# Nanobody mutations against an HDOD family protein

The target is an HDOD domain family protein from an endosymbiont of Riftia pachyptila.

Target sequence: MIEVGMKKHILFVDDEPNVLAGLRRSLRTQRAEWQMAFCDGARDALELIDQTHFDAVVTDMRMPGMDGGELLNRLAEKHPDTVRIVLSGHSDQETIMRSVGPAHQYLNKPCEVDVLKRVLARAFSCVSCWAVKRSSR

Starting nanobody (VHH) sequence: QVQLVESGGGLVQAGGTLKLSCAASGSLLNVVLMAWYRQAPGKQRELVASITSDGRTNYADSVKGRFTISKDNAENTLYLRMNSLKPEDTAVYYCKAHYRSGSFIDPYWGQGTQVTVSS

In silico complex, binder last:
């Protein structure tokens, strides 16, 4: 299928099924503009990232096995242009934020869908502008 | 709503062979990624093998050369052929699939099938 407009591809990662279901429900109205994948673990997320392009990854911080910080570190090494966002609870944000260098943005859970939409839209606009400004890459 | 049902597990002696099947209620033409996971008692669930819609595969180091993942789009079935089985392969094996439906890709899990390898 030839895509006439560029849909943004976004990967959401969280080991809690209720969080993924809530995001899916809240973001249904974005179907015309976004392709959205939902993953319940960082290992599956890495497999999906290896297979298809994502414009953004939005991940929980605390997950069994590989946490969101390590996921984003690996993503930053292989796909530095992909937008990297962490959704975290207040305690996670205060305790861990300093040590997670690869994230572009940190957002609190629960995150209102309008906030998430604006953050992502802004990040995607900056990526487009960055191509013009990044002549020496 | 996709259902995944595993079968083919059982008791086998070390060195033996088993073939697991995972029957999907949805068409595999809508699958982005399928995988087999396993969970031994007291351990975290771990990836065993994965296969993409276009047939590219990936394997955990512990099973490379012994296990083969494959799928049959006509039968909507994922397979795992396990050769040279070892006692440390004992686990519940789960089928997992990521399905595309419109603008969404969602994960689905099977209920698992027990594999027990006796020494």
């Amino acid at each position: 299928m030839i895509e006439v407009g560029m849909k943004k591809h976004i990967l959401f990662v969280d080991d809690e099924p209720n969080v993924l279901a809530g995001l899916r429900r809240s973001l249904r109205t974005q179907r015309a503009e976004w392709q959205m994948a939902f993953c319940d673990g960082a290992r599956d997320a890495l497999e999906l990232i290896d297979q298809t392009h994502f414009d953004a990854v939005v991940t929980d911080m605390r997950m069994p096995g590989m946490d969101g910080g390590e996921l984003l570190n690996r993503l930053a090494e292989k796909h530095p242009d992909t937008v990297r966002i962490v959704l975290s609870g207040h305690s996670d944000q205060e305790t861990i934020m300093r040590s997670v260098g690869p994230a572009h943005q940190y957002l609190n859970k629960p995150c209102e869908v309008d906030v998430l939409k604006r953050v992502l839209a802004r990040a995607f606009s900056c990526v487009s502008c960055w191509a013009v400004k990044r002549s020496s890459r | 709503q996709v259902q995944l049902v595993e079968s083919g597990g059982g008791l086998v002696q070390a060195g033996g062979t088993l073939k697991l099947s995972c029957a999907a209620s949805g068409s595999l033409l809508n699958v982005v990624l399928m995988a087999w996971y396993r969970q031994a008692p007291g351990k975290q669930r771990e990836l065993v093998a994965s296969i993409t819609s276009d047939g590219r595969t990936n394997y955990a180091d512990s099973v490379k050369g012994r296990f083969t993942i494959s799928k049959d789009n006509a039968e909507n079935t994922l397979y795992l052929r396990m050769n040279s089985l070892k006692p440390e392969d004992t686990a519940v094996y789960y089928c997992k699939a990521h399905y595309r439906s419109g603008s969404f890709i969602d994960p689905y899990w099977g209920q698992g099938t027990q594999v027990t390898v006796s020494s």

The site centres on a target strand running from W34 to C39. It is flanked by basic helical residues (R24, R28, R31) and by a largely acidic patch made of loop residue D40 and helical residues D44, E47, L48, D50 and Q51. Numbering is sequential along each chain and follows no antibody scheme.

All structures and binding outcomes here are computed predictions, not experimental measurements.

## 1. F104S

F104S, in the binder's CDR3, ranks lower than the starting design. The phenylalanine lies against target R24, R28, R31, M36 and F38, whereas serine only grazes M36 and F38. It is probably too small to fill the space between the arginines and the hydrophobic residues.

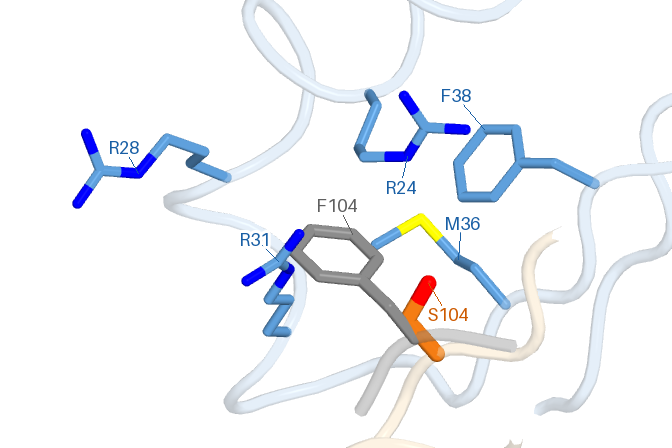
F104S with target R24, R28, R31, M36 and F38, showing the old side chain in gray, the new in orange and target residues in blue. These views use one predicted model apiece and draw its polar contacts as dashes; only those that persist from model to model count as bonds in the text.

## 2. K96H

K96H, at the base of CDR3, comes out far behind in the prediction. Lysine forms salt bridges with target D40 and D44, and the mutant cannot be placed reliably on the target. Shorter and mostly uncharged, histidine is unlikely to replace that pairing.

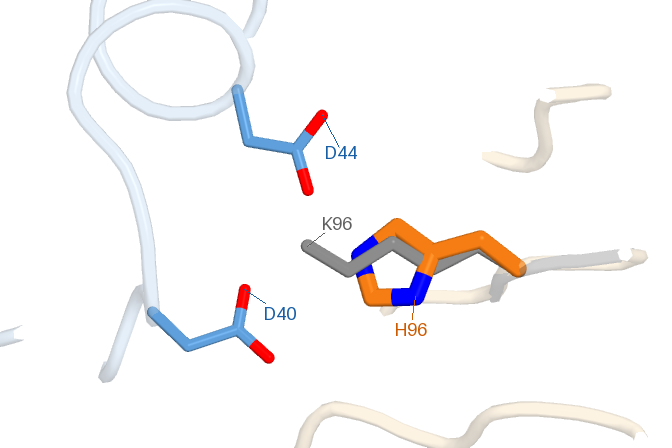
K96H laid onto the earlier design's pose, with target D40 and D44.

## 3. F104D

The candidate carrying F104D ranks far lower. Aspartate forms salt bridges with target R24 and R31, but the ring's packing disappears, and neighbouring binder S103 loses its contacts with target K7 and R31. Matching the arginines' charge seems a poor substitute for covering this surface with a ring.

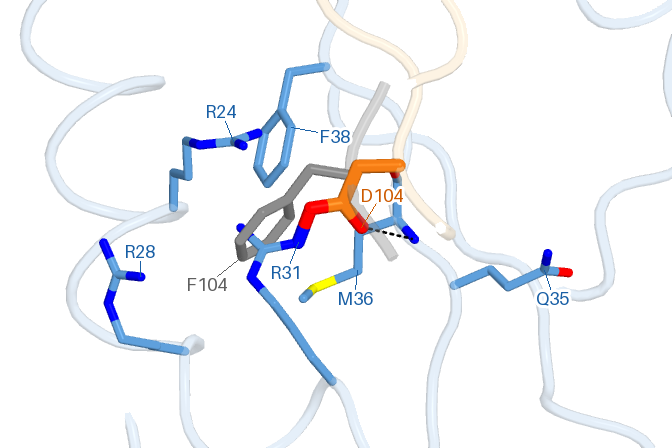
F104D with target R24, R28, R31, Q35, M36 and F38.

## 4. R56W and F104Q

Together, R56W in CDR2 and F104Q fall far behind the running best. Binder R56 originally only brushes target D50 and Q51, while F104 is extensively packed. The candidate has no dependable modelled pose, so contacts cannot apportion the loss between the mutations.

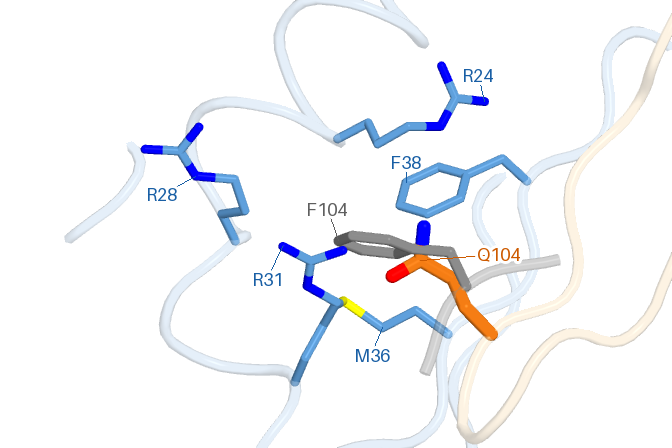
F104Q with target R24, R28, R31, M36 and F38.

## 5. P107W

With P107W in CDR3, the design ranks lower. Proline rests on target F38; tryptophan keeps that contact, reaches P17 and L20, and hydrogen bonds to D40. The added contacts do not explain the decline, although proline's rigidity may help shape the loop.

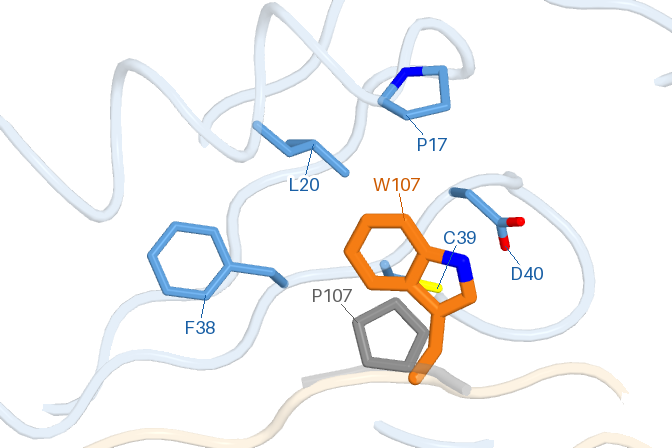
P107W with target P17, L20, F38, C39 and D40.

## 6. H98N

The CDR3 mutation H98N comes out behind. Histidine sits against target C39 and L48, but asparagine makes only marginal contact with these and F38. The smaller amide apparently covers this nonpolar spot less well.

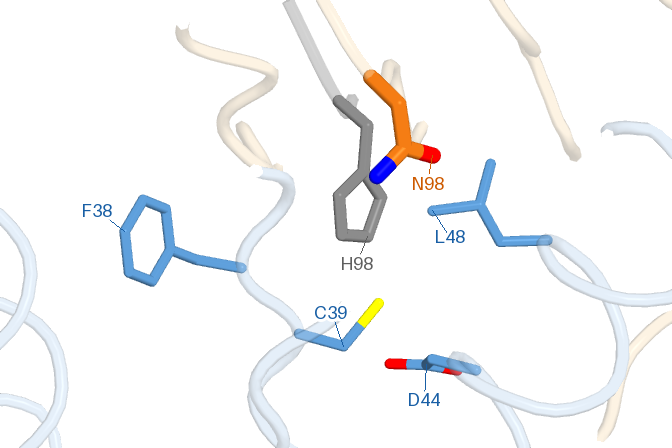
H98N with target F38, C39, D44 and L48.

## 7. T52S and F104Y

Combining T52S in CDR2 with F104Y leaves the ranking about level, and neither is kept. Serine retains contact with target Q51 and adds a hydrogen bond to it. Tyrosine preserves the ring's contacts except with target R28 and hydrogen bonds to the R24 backbone, while binder H98 gains contact with target D44. Another aromatic residue thus appears tolerated at 104, though the mutations could offset each other.

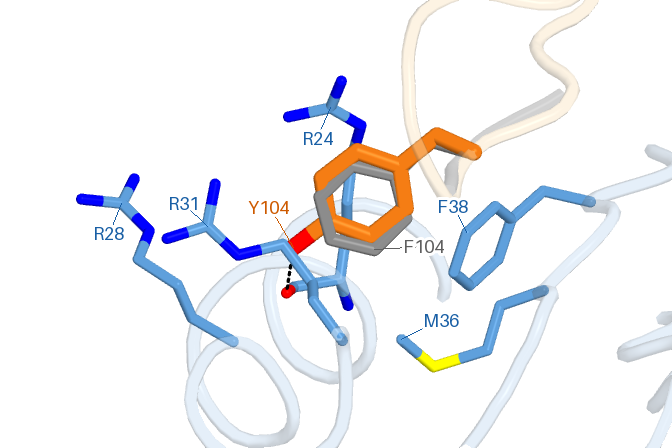
F104Y with target R24, R28, R31, M36 and F38.

## 8. F104Q

On its own, F104Q ranks lower. Glutamine keeps only target R24 and F38 among the ring's partners, and binder S103 loses target K7 and R31 while gaining packing against Q35. A flexible polar chain seems unable to stand in for the ring. The drop is smaller than in candidate 4, suggesting that R56W adds harm there.

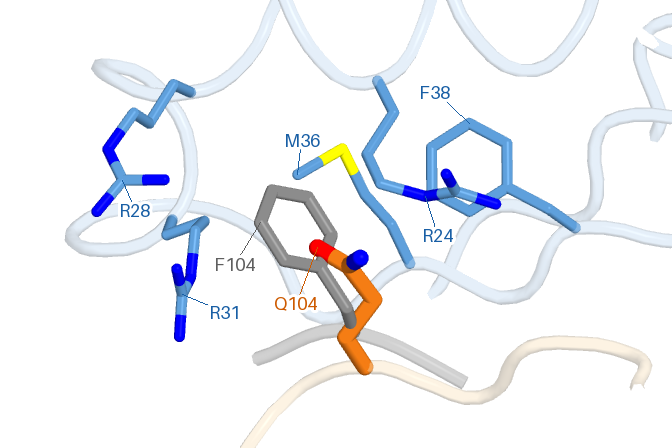
F104Q with target R24, R28, R31, M36 and F38.

## 9. S50V and P107S

The prediction puts S50V in CDR2, paired with P107S, behind the running best. Valine makes fuller contact with target E47, but serine at 107 nearly loses target F38. Elsewhere, binder R56 gains a hydrogen bond to target Q51, and binder H98 loses target C39. A cost for removing proline would agree with candidate 5, but neither mutation is isolated.

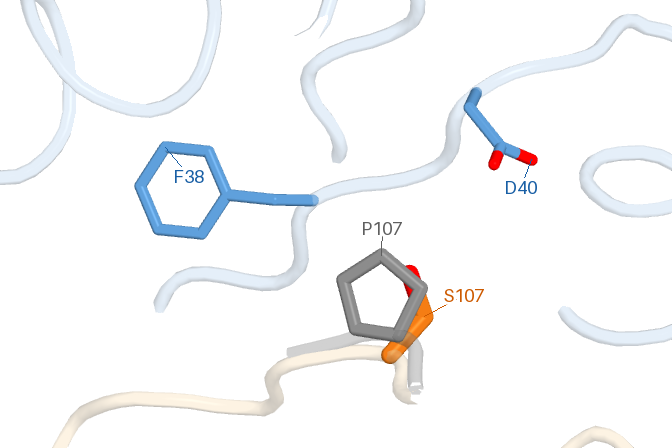
P107S with target F38 and D40.

## 10. T52G and I105Y

T52G with the CDR3 mutation I105Y ranks lower. Glycine gives up most of the contact with target Q51. Tyrosine keeps the backbone hydrogen bonds to target M36 and F38 and touches Q35 as well as A37, while binder H98 trades packing against target C39 for a hydrogen bond to the F38 backbone. Either mutation could be responsible.

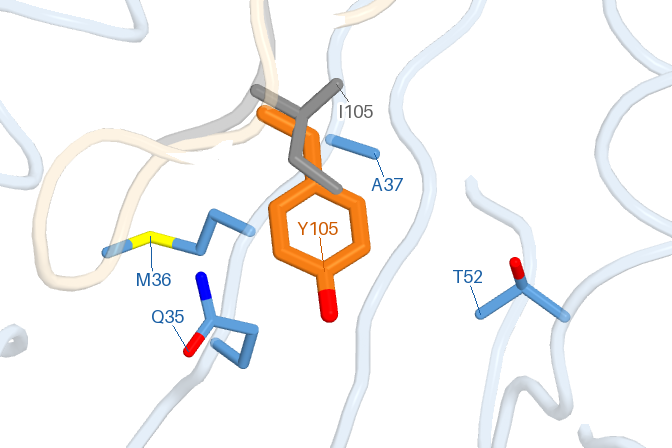
I105Y with target Q35, M36, A37 and T52.

## 11. D106N

D106N in CDR3 comes out far behind. Aspartate lies against target R24 and forms a salt bridge with it, whereas asparagine scarcely reaches R24 or F38. Because the side chains are similar in size, the lost negative charge is the likely cause.

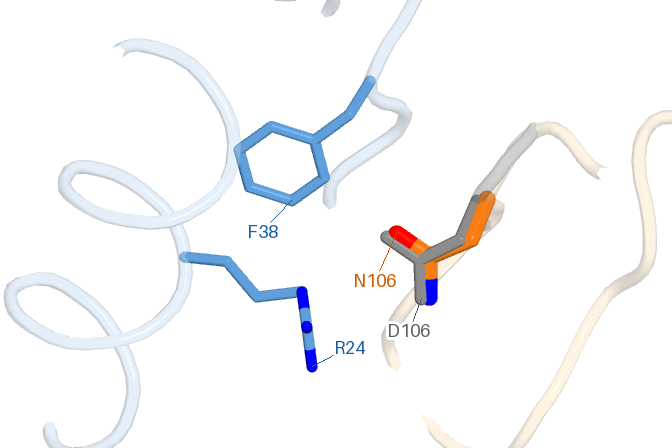
D106N with target R24 and F38.

## 12. F104I and I105D

The adjacent mutations F104I and I105D rank far lower. In the running best, F104 lies among the target's arginines, and I105 pairs with the target strand while touching A37. The mutant's placement is uncertain. Loss of the ring and aspartate's poor fit to strand conformations are both plausible causes.

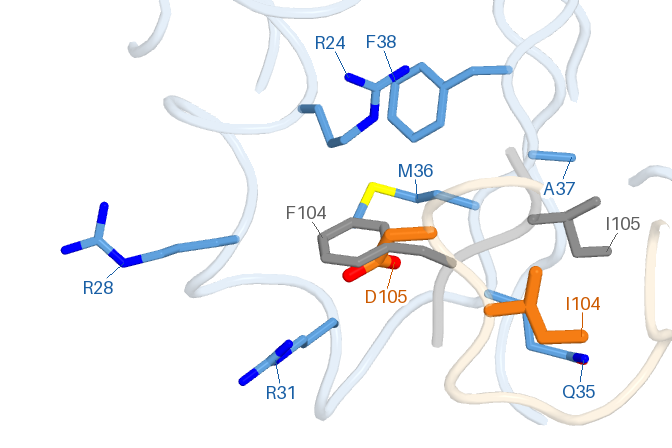
F104I and I105D with target R24, R28, R31 and Q35 through F38.

## 13. H98Y

H98Y ranks higher than the starting design and becomes the running best. Tyrosine retains histidine's packing against target C39 and L48, adds packing against D44, and hydrogen bonds to D40 and D44. It seems to suit this mixed surface by offering a ring to the nonpolar residues and a hydroxyl to the acidic ones.

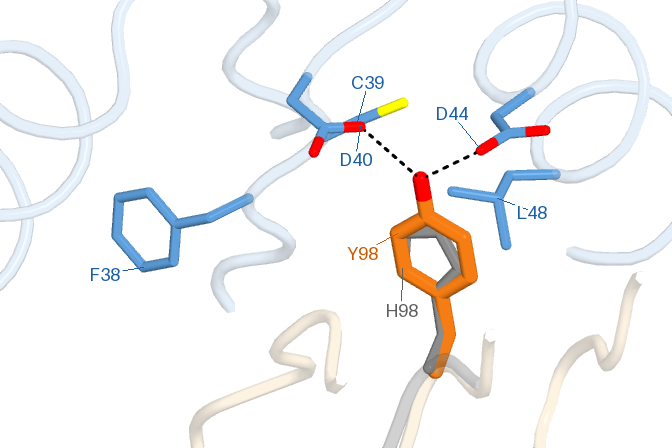
H98Y with target F38, C39, D40, D44 and L48.

## 14. Y98M

Y98M falls far behind the new running best, so Y98 stays. Methionine still touches target C39 and L48 but loses the interactions with D40 and D44. Hydrophobic contact alone appears not to supply what tyrosine does.

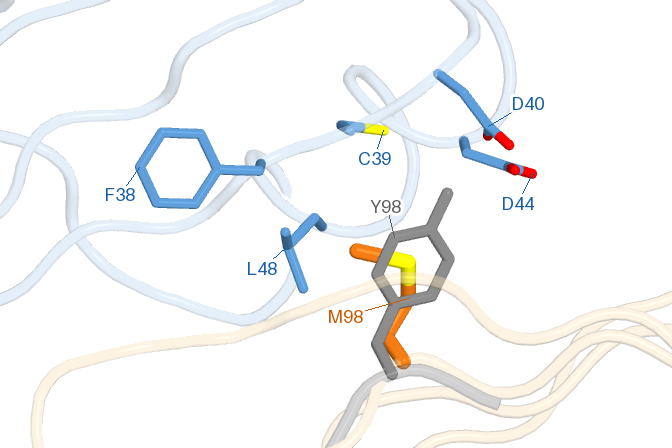
Y98M with target F38, C39, D40, D44 and L48.

## 15. R100H

The ranking is essentially unchanged by R100H in CDR3, which is not carried forward. Arginine only skims target Q35, and histidine has no persistent target contact. This position probably contributes little to the interface.

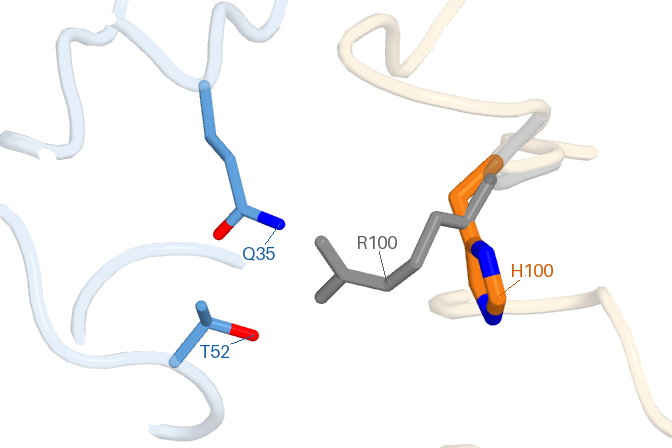
R100H with target Q35 and T52.

## 16. S53E

S53E in CDR2 comes out about even and is not kept. In the running best, serine hydrogen bonds to target Q51 through both backbone and side chain, whereas glutamate hardly contacts it. Those bonds seem dispensable, perhaps because water can replace them.

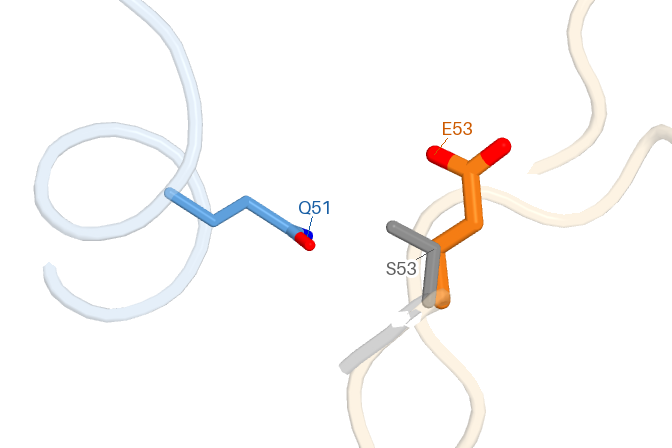
S53E with target Q51.

## 17. T52I and I105F

With T52I and I105F, the candidate ranks far lower. The original residues contact target Q51 and the M36 to F38 stretch, respectively, and no reliable pose emerges for the mutant. As in candidate 10, an aromatic residue at 105 may fit poorly beside the strand, but both candidates also change binder position 52.

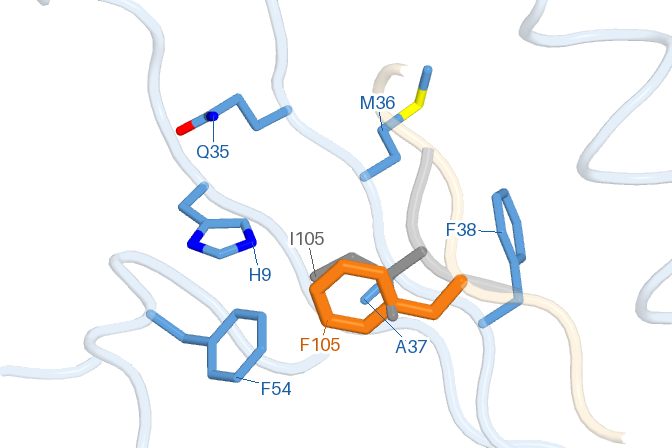
I105F with target H9, Q35, M36, A37, F38 and F54.

## 18. V31A and I105T

V31A in CDR1 and I105T together come out ahead, and both are kept. Neither valine nor alanine at binder position 31 contacts the target consistently. Threonine, branched at the beta carbon like isoleucine, preserves the backbone hydrogen bonds to target M36 and F38 and the packing against A37. These unchanged contacts do not explain the gain, and neither mutation can be credited alone.

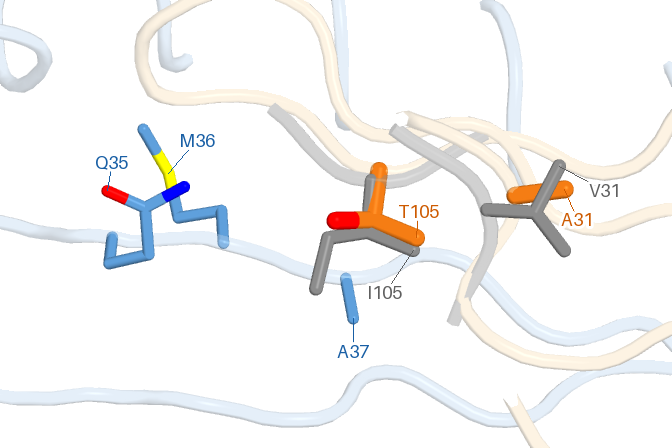
I105T and V31A with target Q35, M36 and A37.

## Final design

The overall best is candidate 18, which carries V31A, H98Y and I105T. It ranks far higher than the starting design, and its interface is predicted with confidence.

Final sequence: QVQLVESGGGLVQAGGTLKLSCAASGSLLNAVLMAWYRQAPGKQRELVASITSDGRTNYADSVKGRFTISKDNAENTLYLRMNSLKPEDTAVYYCKAYYRSGSFTDPYWGQGTQVTVSS

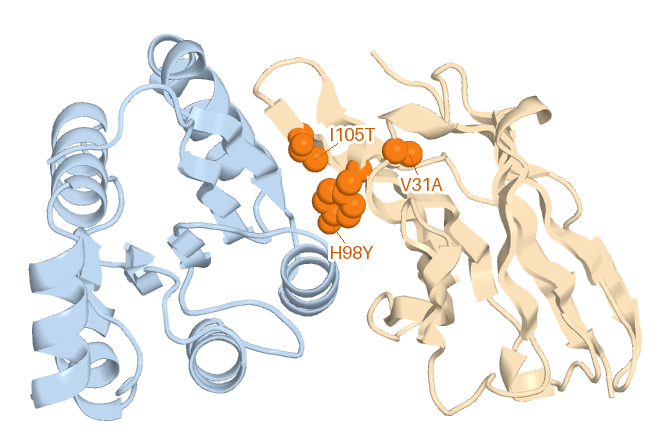
The whole final complex, with the target in pale blue, the binder in pale orange and side chains that differ from the start as orange spheres.

## What the predictions favor

The predictions favor a CDR3 whose backbone pairs with target M36 and F38 through binder positions 103 and 105, with side chains matched to each flank. On the basic side, they favor an aromatic ring at 104 (phenylalanine, possibly tyrosine) and a negative charge at 106 facing target R24. On the acidic side, they favor lysine at 96 for target D40 and D44, and tyrosine at 98, which reaches the same pair while covering C39 and L48. Binder framework residues Y37 and W109 also hydrogen bond to that pair, though neither is varied.

The leading designs keep proline at 107 and a beta-branched residue at 105, although the evidence at 105 comes only from paired mutations. Binder positions 53 and 100 tolerate the substitutions tried.

The predictions disfavor removing the charge at 96 or 106, replacing the ring at 98 or 104 with a nonaromatic side chain and, less certainly, putting an aromatic or acidic residue at 105 or tryptophan at 56. New contacts alone are an unreliable guide, since F104D gains salt bridges and P107W touches more of the target, yet both rank lower.